Side-chain recognition of RusA by an antibody Fv

The target is the Holliday junction resolvase RusA, a prophage-encoded endonuclease from Halanaerobium.

Target sequence: MEKFGFVVAGRPVPAQRMTQKSKWTKRARKSLQYQRDIAWLWKKASKGKKLKGDLKLSCEFYFNDKRHGDLSNLVKAVEDGLQYANAFDNDKQIKRYGKTGIFFDDEPRVVIRIEEI

Starting Fv, with the heavy and light chains each numbered sequentially: VH: EVQLQESGPSLVKPSQTLSLTCSVTGDSVSSKGWSWIRKFPGNKLEYMGYIKDKRDTFYHPSLKSRISITRDTSKNQYYLQLNSVTTEDTATYYCASIRLDVWGAGTTVTVSS VL: DIVLTQSPATLSVTPGDSVSLSCRASQSVDFELHWYQQKSHESPRLLIKYVAISMSGIPSRFSGSGSGTDFTLSINSVETEDFGMYFCQQRQGPSRTFGGGTKLEIK

Folding the sequences together gives this model.
């Protein structure tokens, strides 16, 4: 039973939809960079392990102000980053969420945990 | 750019009170929390405590009866007071941001008769 | 109090060697495990926060890893500027304890 966790520093960035070319391109680049940061830290924490079977994902998002994106889009950014890192074959493997939500303190970050169930 | 500078005596007699000042530049002392750390001879570090605001302080349990950390927003400074010192309080004292990502240069204090 | 035990106390190496420094916590510190470097006559410097996040300007040869109670700072191909003391620190508990340190010295 495999269990991994890691932290990604900085203000959490939600997944973006392509709706306006110039505006969404800048936001899309920021979102993709955040997902690459997630992928890099996953590879360090897991040594590139690929998780198999059913998975439980926990995402604690920390913000230093009340202006934040939707939780669903924040979780999607983590799932997309993990998929980019080949942490799993398909996000349908994620059957449950653990401790997941938006929290507030003075250091923006996300705490990510993923485990086989 | 945040900079921290310790000041105070380099020599204190046993049973006296050690008082140190940390001067903060590049940020307001009220905008975040601030710490005191010391390094003993033999390269051991001790986290002494922090101040975030008037009601949000922490002191290491071994020092709780002797230590006080305060701040002065008008001077942009925060302070360490350590009462009833002994030779075992001889150390290099550092001020630092509460996340320990910015440190002062340190000041060595010897407690000796 | 959460106790951090660092081993070895001293590591004697030749520049170019790769090394691993161990930090073991007496109980889980979650992800609040941070690494500091202190060279002679300098203040400590934060190298790595939250187990594995390198601070800006830290050479890529430094990396952190670990889980639960066991943590490692790795230095790939030690350079002469890397010699000095290395400390782990936990910030899970309010006492924010440091480990006893590992001295990295030239063989």
């Amino acid at each position: 039973m495999e269990k991994f966790g890691f932290v990604v520093a900085g203000r959490p960035v939600p997944a973006q939809r392509m709706t306006q070319k110039s505006k969404w391109t800048k936001r899309a680049r920021k979102s993709l960079q955040y997902q690459r940061d997630i992928a890099w830290l996953w590879k360090k924490a897991s040594k590139g392990k690929k998780l198999k079977g059913d998975l439980k994902l926990s995402c604690e998002f920390y913000f230093n102000d009340k202006r934040h994106g939707d939780l669903s889009n924040l979780v999607k950014a983590v799932e997309d980053g993990l998929q980019y890192a080949n942490a799993f074959d398909n996000d349908k493997q994620i059957k449950r969420y653990g401790k997941t939500g938006i929290f507030f303190d003075d250091e923006p970050r996300v705490v990510i945990r993923i485990e086989e169930i | 750019e945040v900079q921290l500078q310790e000041s105070g005596p380099s020599l204190v007699k046993p049973s006296q009170t050690l008082s140190l000042t940390c001067s903060v530049t590049g940020d307001s002392v009220s905008s975040k929390g601030w710490s005191w750390i010391r390094k003993f001879p033999g390269n051991k570090l001790e986290y002494m405590g922090y101040i975030k605001d008037k009601r949000d302080t922490f002191y290491h349990p071994s020092l709780k009866s002797r230590i006080s950390i305060t701040r002065d927003t008008s001077k942009n400074q925060y302070y360490l007071q350590l009462n009833s010192v002994t030779t075992e309080d001889t150390a290099t004292y550092y001020c630092a941001s509460i996340r320990l990502d910015v440190w002062g240069a340190g000041t060595t204090v010897t407690v000796s008769s | 109090d959460i106790v951090l035990t660092q081993s070895p106390a001293t590591l004697s190496v030749t520049p170019g060697d790769s090394v691993s420094l161990s930090c073991r916590a007496s109980q889980s510190v979650d992800f609040e495990l941070h690494w500091y470097q202190q060279k002679s006559h300098e203040s400590p410097r934060l190298l790595i926060k939250y187990v594995a996040i390198s601070m800006s300007g830290i050479p890529s040869r430094f990396s952190g890893s670990g889980s639960g109670t066991d943590f490692t700072l790795s230095i790939n191909s030690v350079e002469t500027e890397d010699f000095g003391m290395y400390f782990c620190q936990q910030r899970q508990g309010p006492s924010r304890t440091f480990g006893g340190g590992t001295k990295l010295e030239i063989k």

All complexes described here are computer models, and the binding outcomes are predictions drawn from them rather than measurements.

1. The replacement light A52Y, in CDR-L2, is predicted to improve binding. Alanine offers only a backbone hydrogen bond to target K44, whereas tyrosine lies against L41, K44 and A45 on a target helix. Its ring probably helps by covering nonpolar surface that a methyl group cannot reach. Elsewhere, light I53 loses its packing against target V7 and V8, and heavy R99 gains a salt bridge to target D105 while approaching the like-charged R109. The variant becomes the parent sequence, the basis of comparison for the next round.

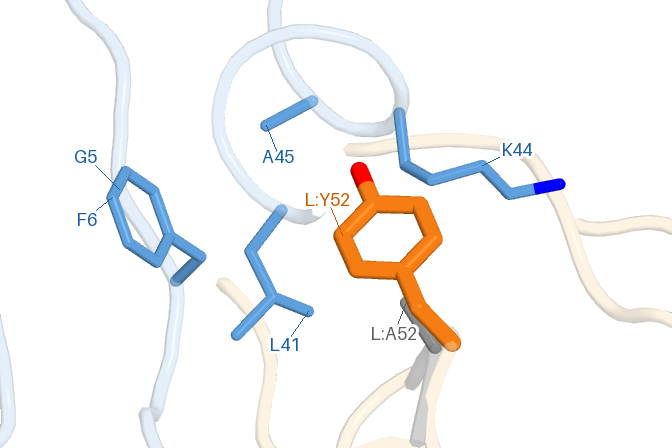
Light A52Y beside target G5, F6, L41, K44 and A45, with the old side chain in gray, the new one in orange and target residues in blue. These views use one predicted model apiece and draw its polar contacts as dashes; the text counts only contacts that most of the models share.

2. Together, heavy G33Y, light D30Y and light Y50W are predicted to impair binding severely. In the parent sequence, heavy G33 (CDR-H1) grazes target D106, light D30 (CDR-L1) forms a salt bridge with target R113, and light Y50 (CDR-L2) rests against target V7 and E107, hydrogen bonding to the latter. The variant cannot be placed reliably on the target. Added bulk, the lost charge or the lost hydroxyl could each be responsible, and none of the replacements is kept.

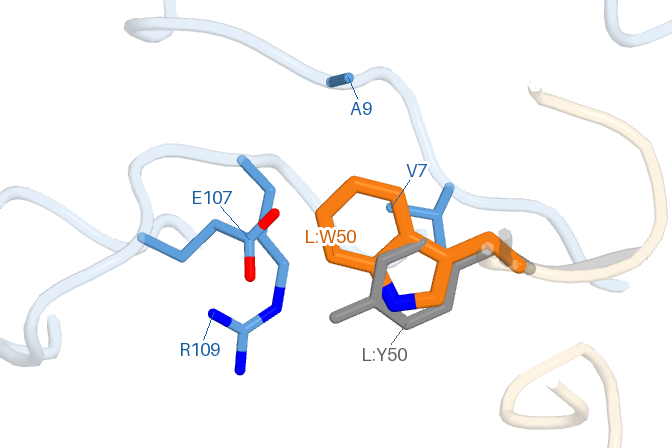
Light Y50W with target V7, A9, E107 and R109.

3. With light F31R, in CDR-L1, predicted binding falls sharply. Phenylalanine spreads across target G5, F6, V7, V111 and R113, a largely nonpolar patch of β-strands. Arginine retains only G5 and F6. A flexible, charged side chain appears to be a poor cover for this surface, particularly with the positive R113 nearby. The parent sequence keeps F31.

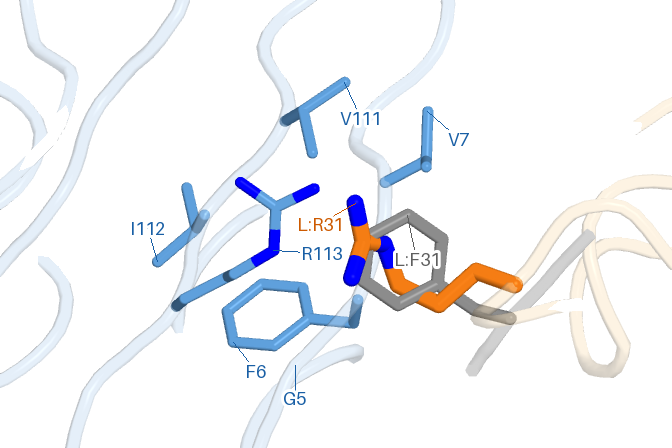
Light F31R with target G5, F6, V7, V111, I112 and R113.

4. Combining heavy R99K, light Y50G and light I53V is predicted to impair binding greatly. Beforehand, heavy R99 (CDR-H3) forms salt bridges with target D105, D106 and E107, light Y50 engages target V7 and E107, and light I53 (CDR-L2) only brushes target V7, A9 and L41. No dependable model of the new complex emerges. Removing the whole tyrosine side chain is the most drastic change chemically, but its effect cannot be separated from the others. The parent sequence stands.

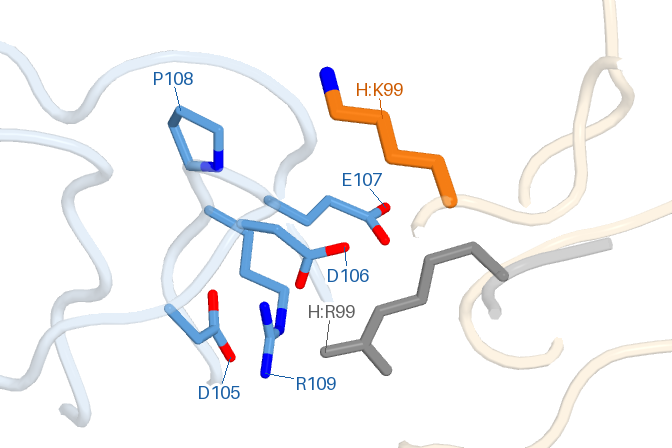
Heavy R99K with target D105, D106, E107, P108 and R109.

5. For light F31D, the prediction is a large loss of binding. The phenylalanine ring that covers the target strands gives way to a short carboxylate, and the variant finds no well-defined position. Although target R113 is close, aspartate is costly to strip of water and offers little to V7 or V111. Since both charges fare badly here, the patch seems to need nonpolar contact. The replacement is discarded.

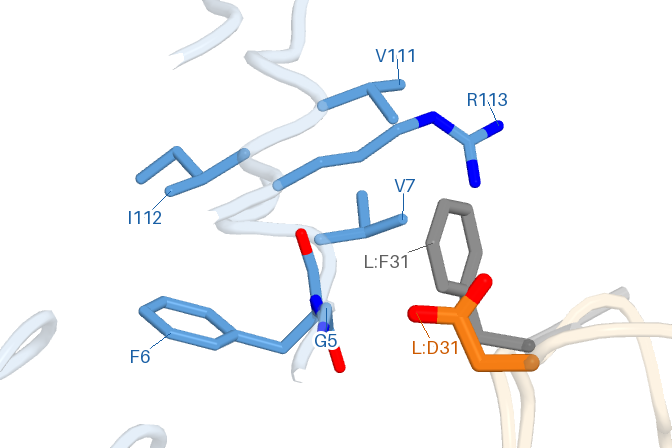
Light F31D, laid onto the pose of the earlier design, with target G5, F6, V7, V111, I112 and R113.

6. Light D30E is predicted to improve binding. Both aspartate and glutamate form a salt bridge with target R113, so the contacts alone do not explain the gain. The extra methylene may let the carboxylate meet the arginine with less strain. E30 joins light Y52 in the parent sequence.

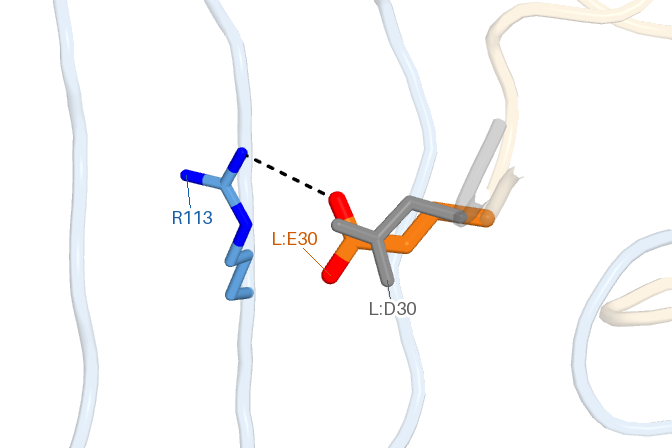
Light D30E with target R113.

7. The set heavy K32N, D53S and I98L leaves predicted binding about the same. Heavy K32 (CDR-H1) just reaches target D106, and asparagine gives up that touch. In CDR-H2, heavy D53 has no lasting partner, whereas serine hydrogen bonds to target D106 through both backbone and side chain. Heavy position 98 (CDR-H3) makes no persistent contact with either residue. Light I53 settles against target L41, but heavy R99 loses its salt bridges to target D105, D106 and E107. Gains and losses may cancel, and the parent sequence is unchanged.

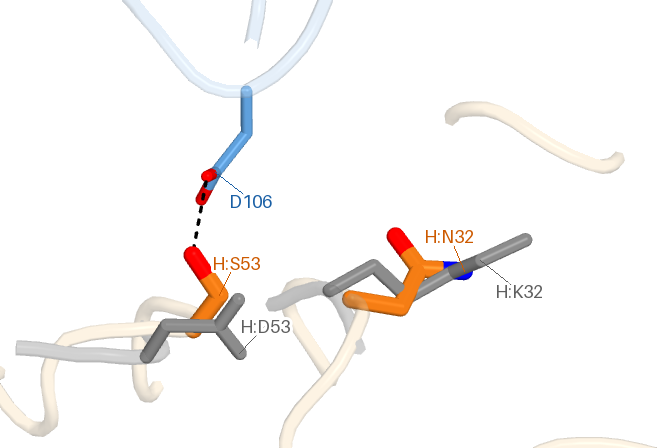
Heavy D53S and K32N with target D106, the old binder laid onto the new pose.

8. Heavy D53S, I98L and L100G are together predicted to improve binding. Heavy S53 again hydrogen bonds to target D106, a partner better suited to a neutral hydroxyl than to another carboxylate. This time heavy L98 also leans against D106, and the backbone of heavy G33 hydrogen bonds to it. Heavy R99 exchanges its salt bridges for a hydrogen bond to the D106 backbone, while light I53 meets target L41. Neither leucine nor glycine at heavy position 100 (CDR-H3) holds a target contact, so any effect there is presumably indirect, perhaps through loop shape. This variant differs from that of round 7 both in carrying G100 and in retaining K32, so no single replacement can take the credit. All three enter the parent sequence.

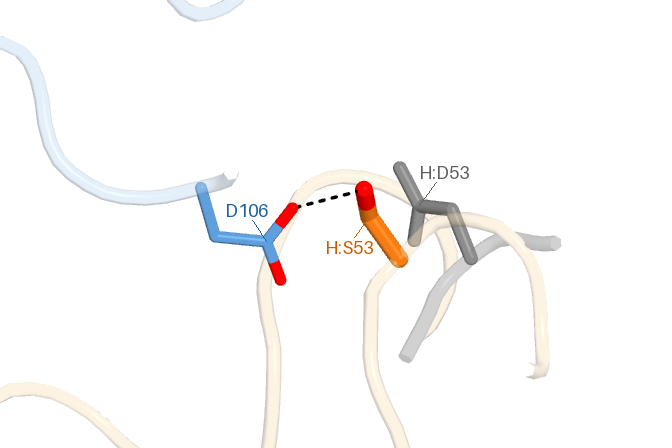
Heavy D53S with target D106, the old binder laid onto the new pose.

9. Little changes in predicted binding with light F31L. Leucine keeps the contacts with target G5, F6 and V7 but not V111, and light Y52 loses touch with target L41. Set beside arginine and aspartate, this result suggests that hydrophobic bulk matters more here than an aromatic ring. With no clear gain, the parent sequence retains F31.

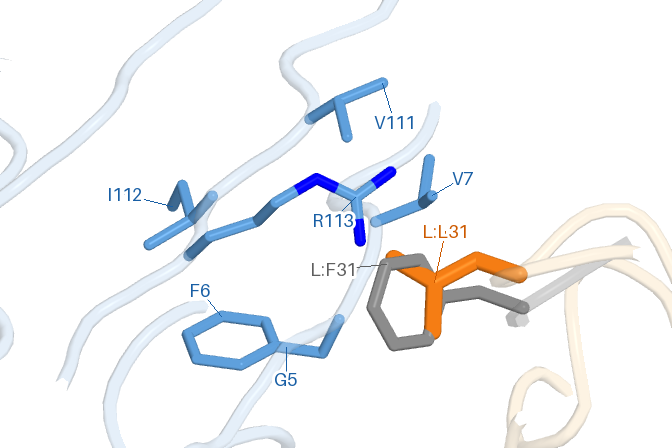
Light F31L with target G5, F6, V7, V111, I112 and R113.

10. The reversion light Y52A is predicted to impair binding severely. Tyrosine by now covers target W40, L41, K44 and A45, and alanine falls back on the backbone hydrogen bond to K44. This mirrors round 1 and supports the inference that covering the helix is worth much more than that bond. Y52 stays.

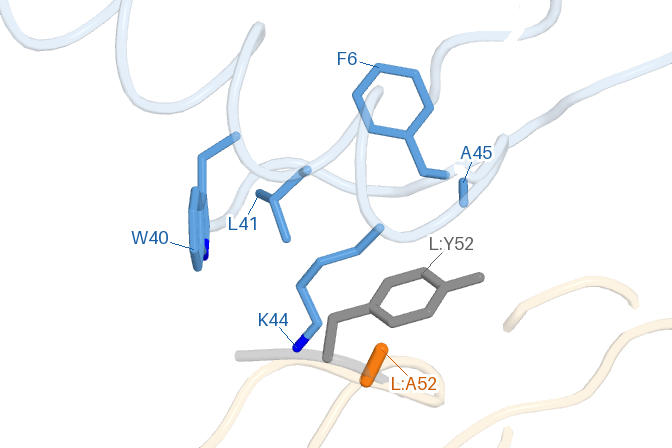
Light Y52A with target F6, W40, L41, K44 and A45.

11. Light Y52K brings a steep decline in predicted binding. Like alanine, lysine hydrogen bonds to target K44 through its backbone and fails to reproduce the ring's packing. Its charge may also be unwelcome beside K44. New interactions appear elsewhere: light E32 and K49 form salt bridges with target R109 and E107, respectively, and light Y50 hydrogen bonds to target R109. These apparently cannot make up for the uncovered helix, and the parent sequence is retained.

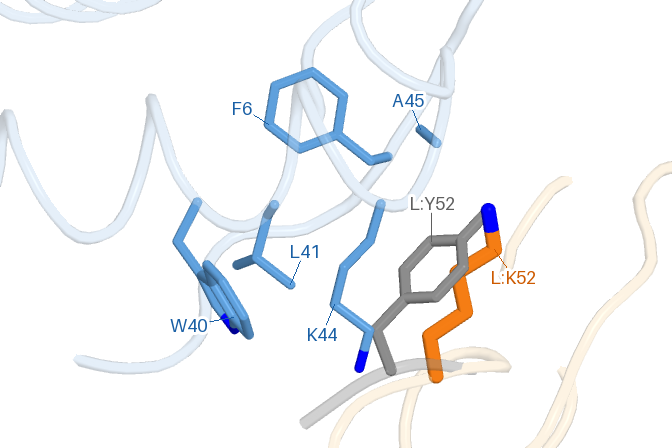
Light Y52K with target F6, W40, L41, K44 and A45.

12. Heavy R99I has no appreciable effect on predicted binding. Arginine hydrogen bonds to the backbone of target D106 and lies alongside E107, and isoleucine preserves only the E107 contact. Despite the acidic surroundings, neither the positive charge nor that hydrogen bond seems essential at this stage. The parent sequence keeps R99.

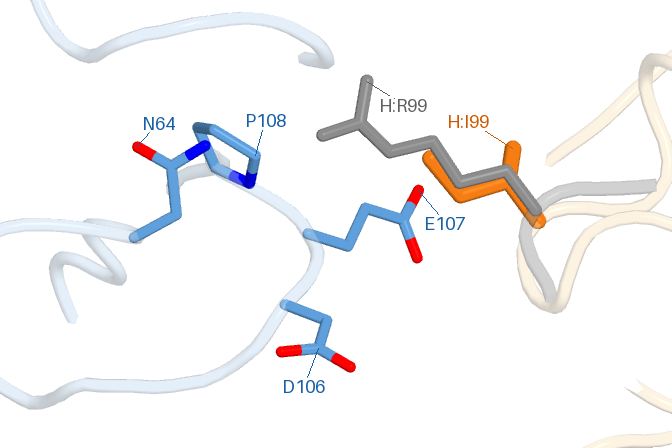
Heavy R99I with target N64, D106, E107 and P108.

13. Heavy L98R, light K49W and light I53E are jointly predicted to impair binding greatly. Heavy R98 trades leucine's packing against target D106 for salt bridges to D105 and D106, and heavy K52 also pairs with target D105. At light framework position 49, tryptophan touches target A9 as lysine does. Light E53 loses isoleucine's close fit to target L41 and merely skims V7, V8, A9 and L41. In addition, heavy R99 loses its hydrogen bond to target D106, and light Y50 its packing against target E107 and R109. A carboxylate among nonpolar residues and a displaced tyrosine are plausible costs, though the causes are not isolated. The set is dropped.

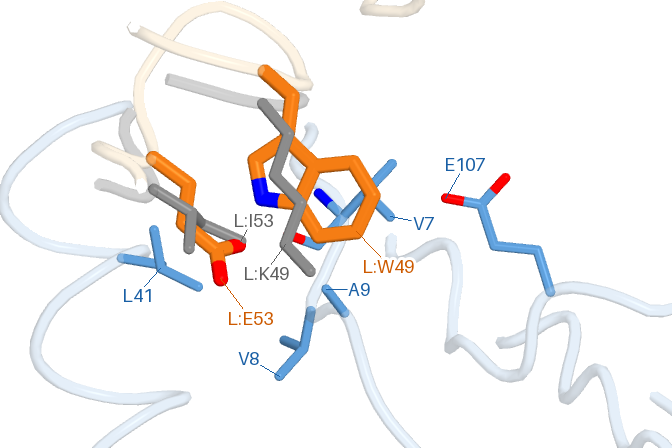
Light I53E and K49W with target V7, V8, A9, L41 and E107.

14. With heavy G33L, light K49R and light Y52S, binding is predicted to be far weaker. In the parent sequence these positions supply, respectively, a backbone hydrogen bond to target D106, contact with target A9 and coverage of the target helix. The variant's placement is too uncertain to assign contacts. Losing the ring could be enough, judging from round 10, and leucine might also crowd D106. None is carried forward.

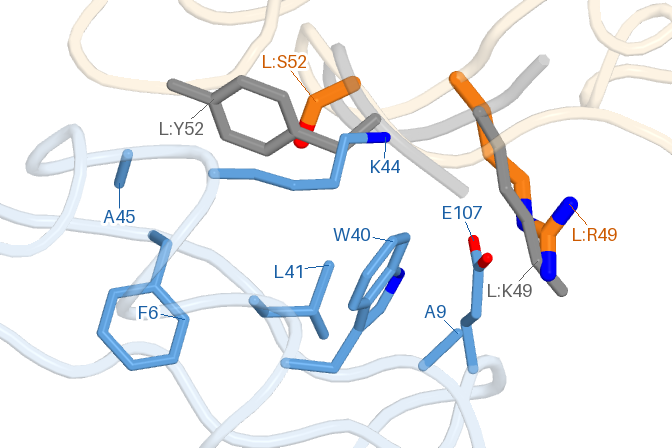
Light Y52S and K49R with target F6, A9, W40, L41, K44, A45 and E107.

15. Light Y52V is predicted to impair binding. Valine stays against target K44 but no longer reaches W40, L41 or A45. The loss is smaller than with alanine or lysine, consistent with a short nonpolar side chain covering part of the site. Tyrosine remains in the parent sequence.

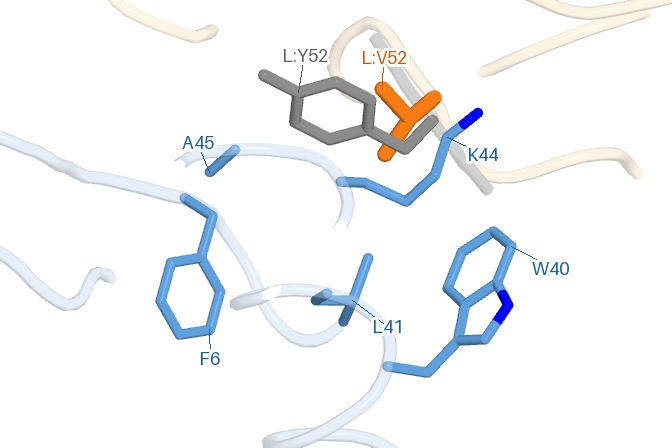
Light Y52V with target F6, W40, L41, K44 and A45.

16. Light Y52F leaves predicted binding essentially unchanged. Phenylalanine keeps the contacts with target L41, K44 and A45, and touches F6 in place of W40. The aromatic ring therefore appears to be the useful feature, with the hydroxyl adding little. The parent sequence is kept.

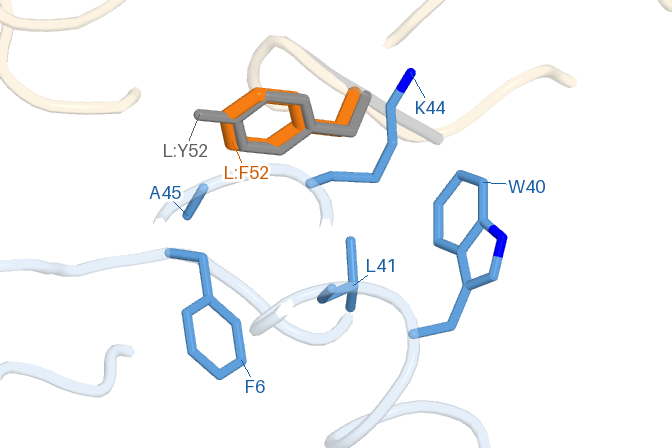
Light Y52F with target F6, W40, L41, K44 and A45.

The best design overall is that of round 8, carrying light A52Y and D30E with heavy D53S, I98L and L100G. Its interface is modelled with confidence, and it is predicted to bind far better than the starting Fv.

Final sequence: VH: EVQLQESGPSLVKPSQTLSLTCSVTGDSVSSKGWSWIRKFPGNKLEYMGYIKSKRDTFYHPSLKSRISITRDTSKNQYYLQLNSVTTEDTATYYCASLRGDVWGAGTTVTVSS VL: DIVLTQSPATLSVTPGDSVSLSCRASQSVEFELHWYQQKSHESPRLLIKYVYISMSGIPSRFSGSGSGTDFTLSINSVETEDFGMYFCQQRQGPSRTFGGGTKLEIK

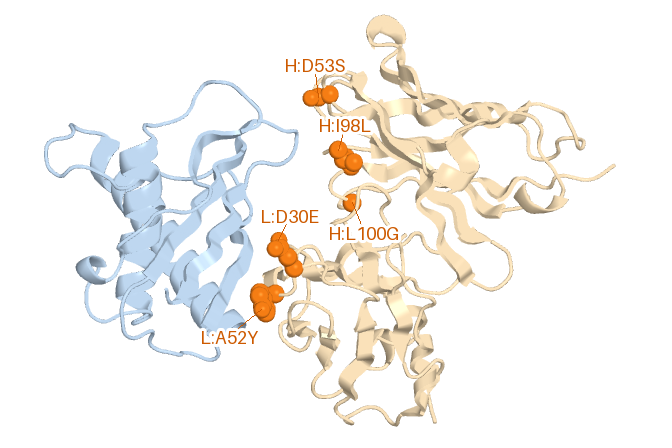
The whole final complex, with the target in pale blue, the binder in pale orange and side chains that differ from the start as orange spheres.

Against RusA, the predictions favor covering two largely nonpolar patches. The target helix at W40, L41, K44 and A45 calls for an aromatic ring at light 52, either tyrosine or phenylalanine. The target strands around G5, F6, V7 and V111 call for a sizeable hydrophobe at light 31, either phenylalanine or leucine. Beside this patch, target R113 favors glutamate over aspartate at light 30.

At the target's acidic loop, the favored arrangement surrounds D106 with heavy S53, L98 and the G33 backbone, accompanied by heavy G100, although these are supported only as a group. Heavy 99 accepts arginine or isoleucine. Target E107 is held by a hydrogen bond from light Y50 and a salt bridge from light R91 in CDR-L3. Light Y50 and heavy G33 are prudent to keep, with the caveat that they are replaced only in combinations.

The predictions disfavor either charge at light 31, small or positively charged side chains at light 52, and extra salt bridges gained at the expense of nonpolar packing.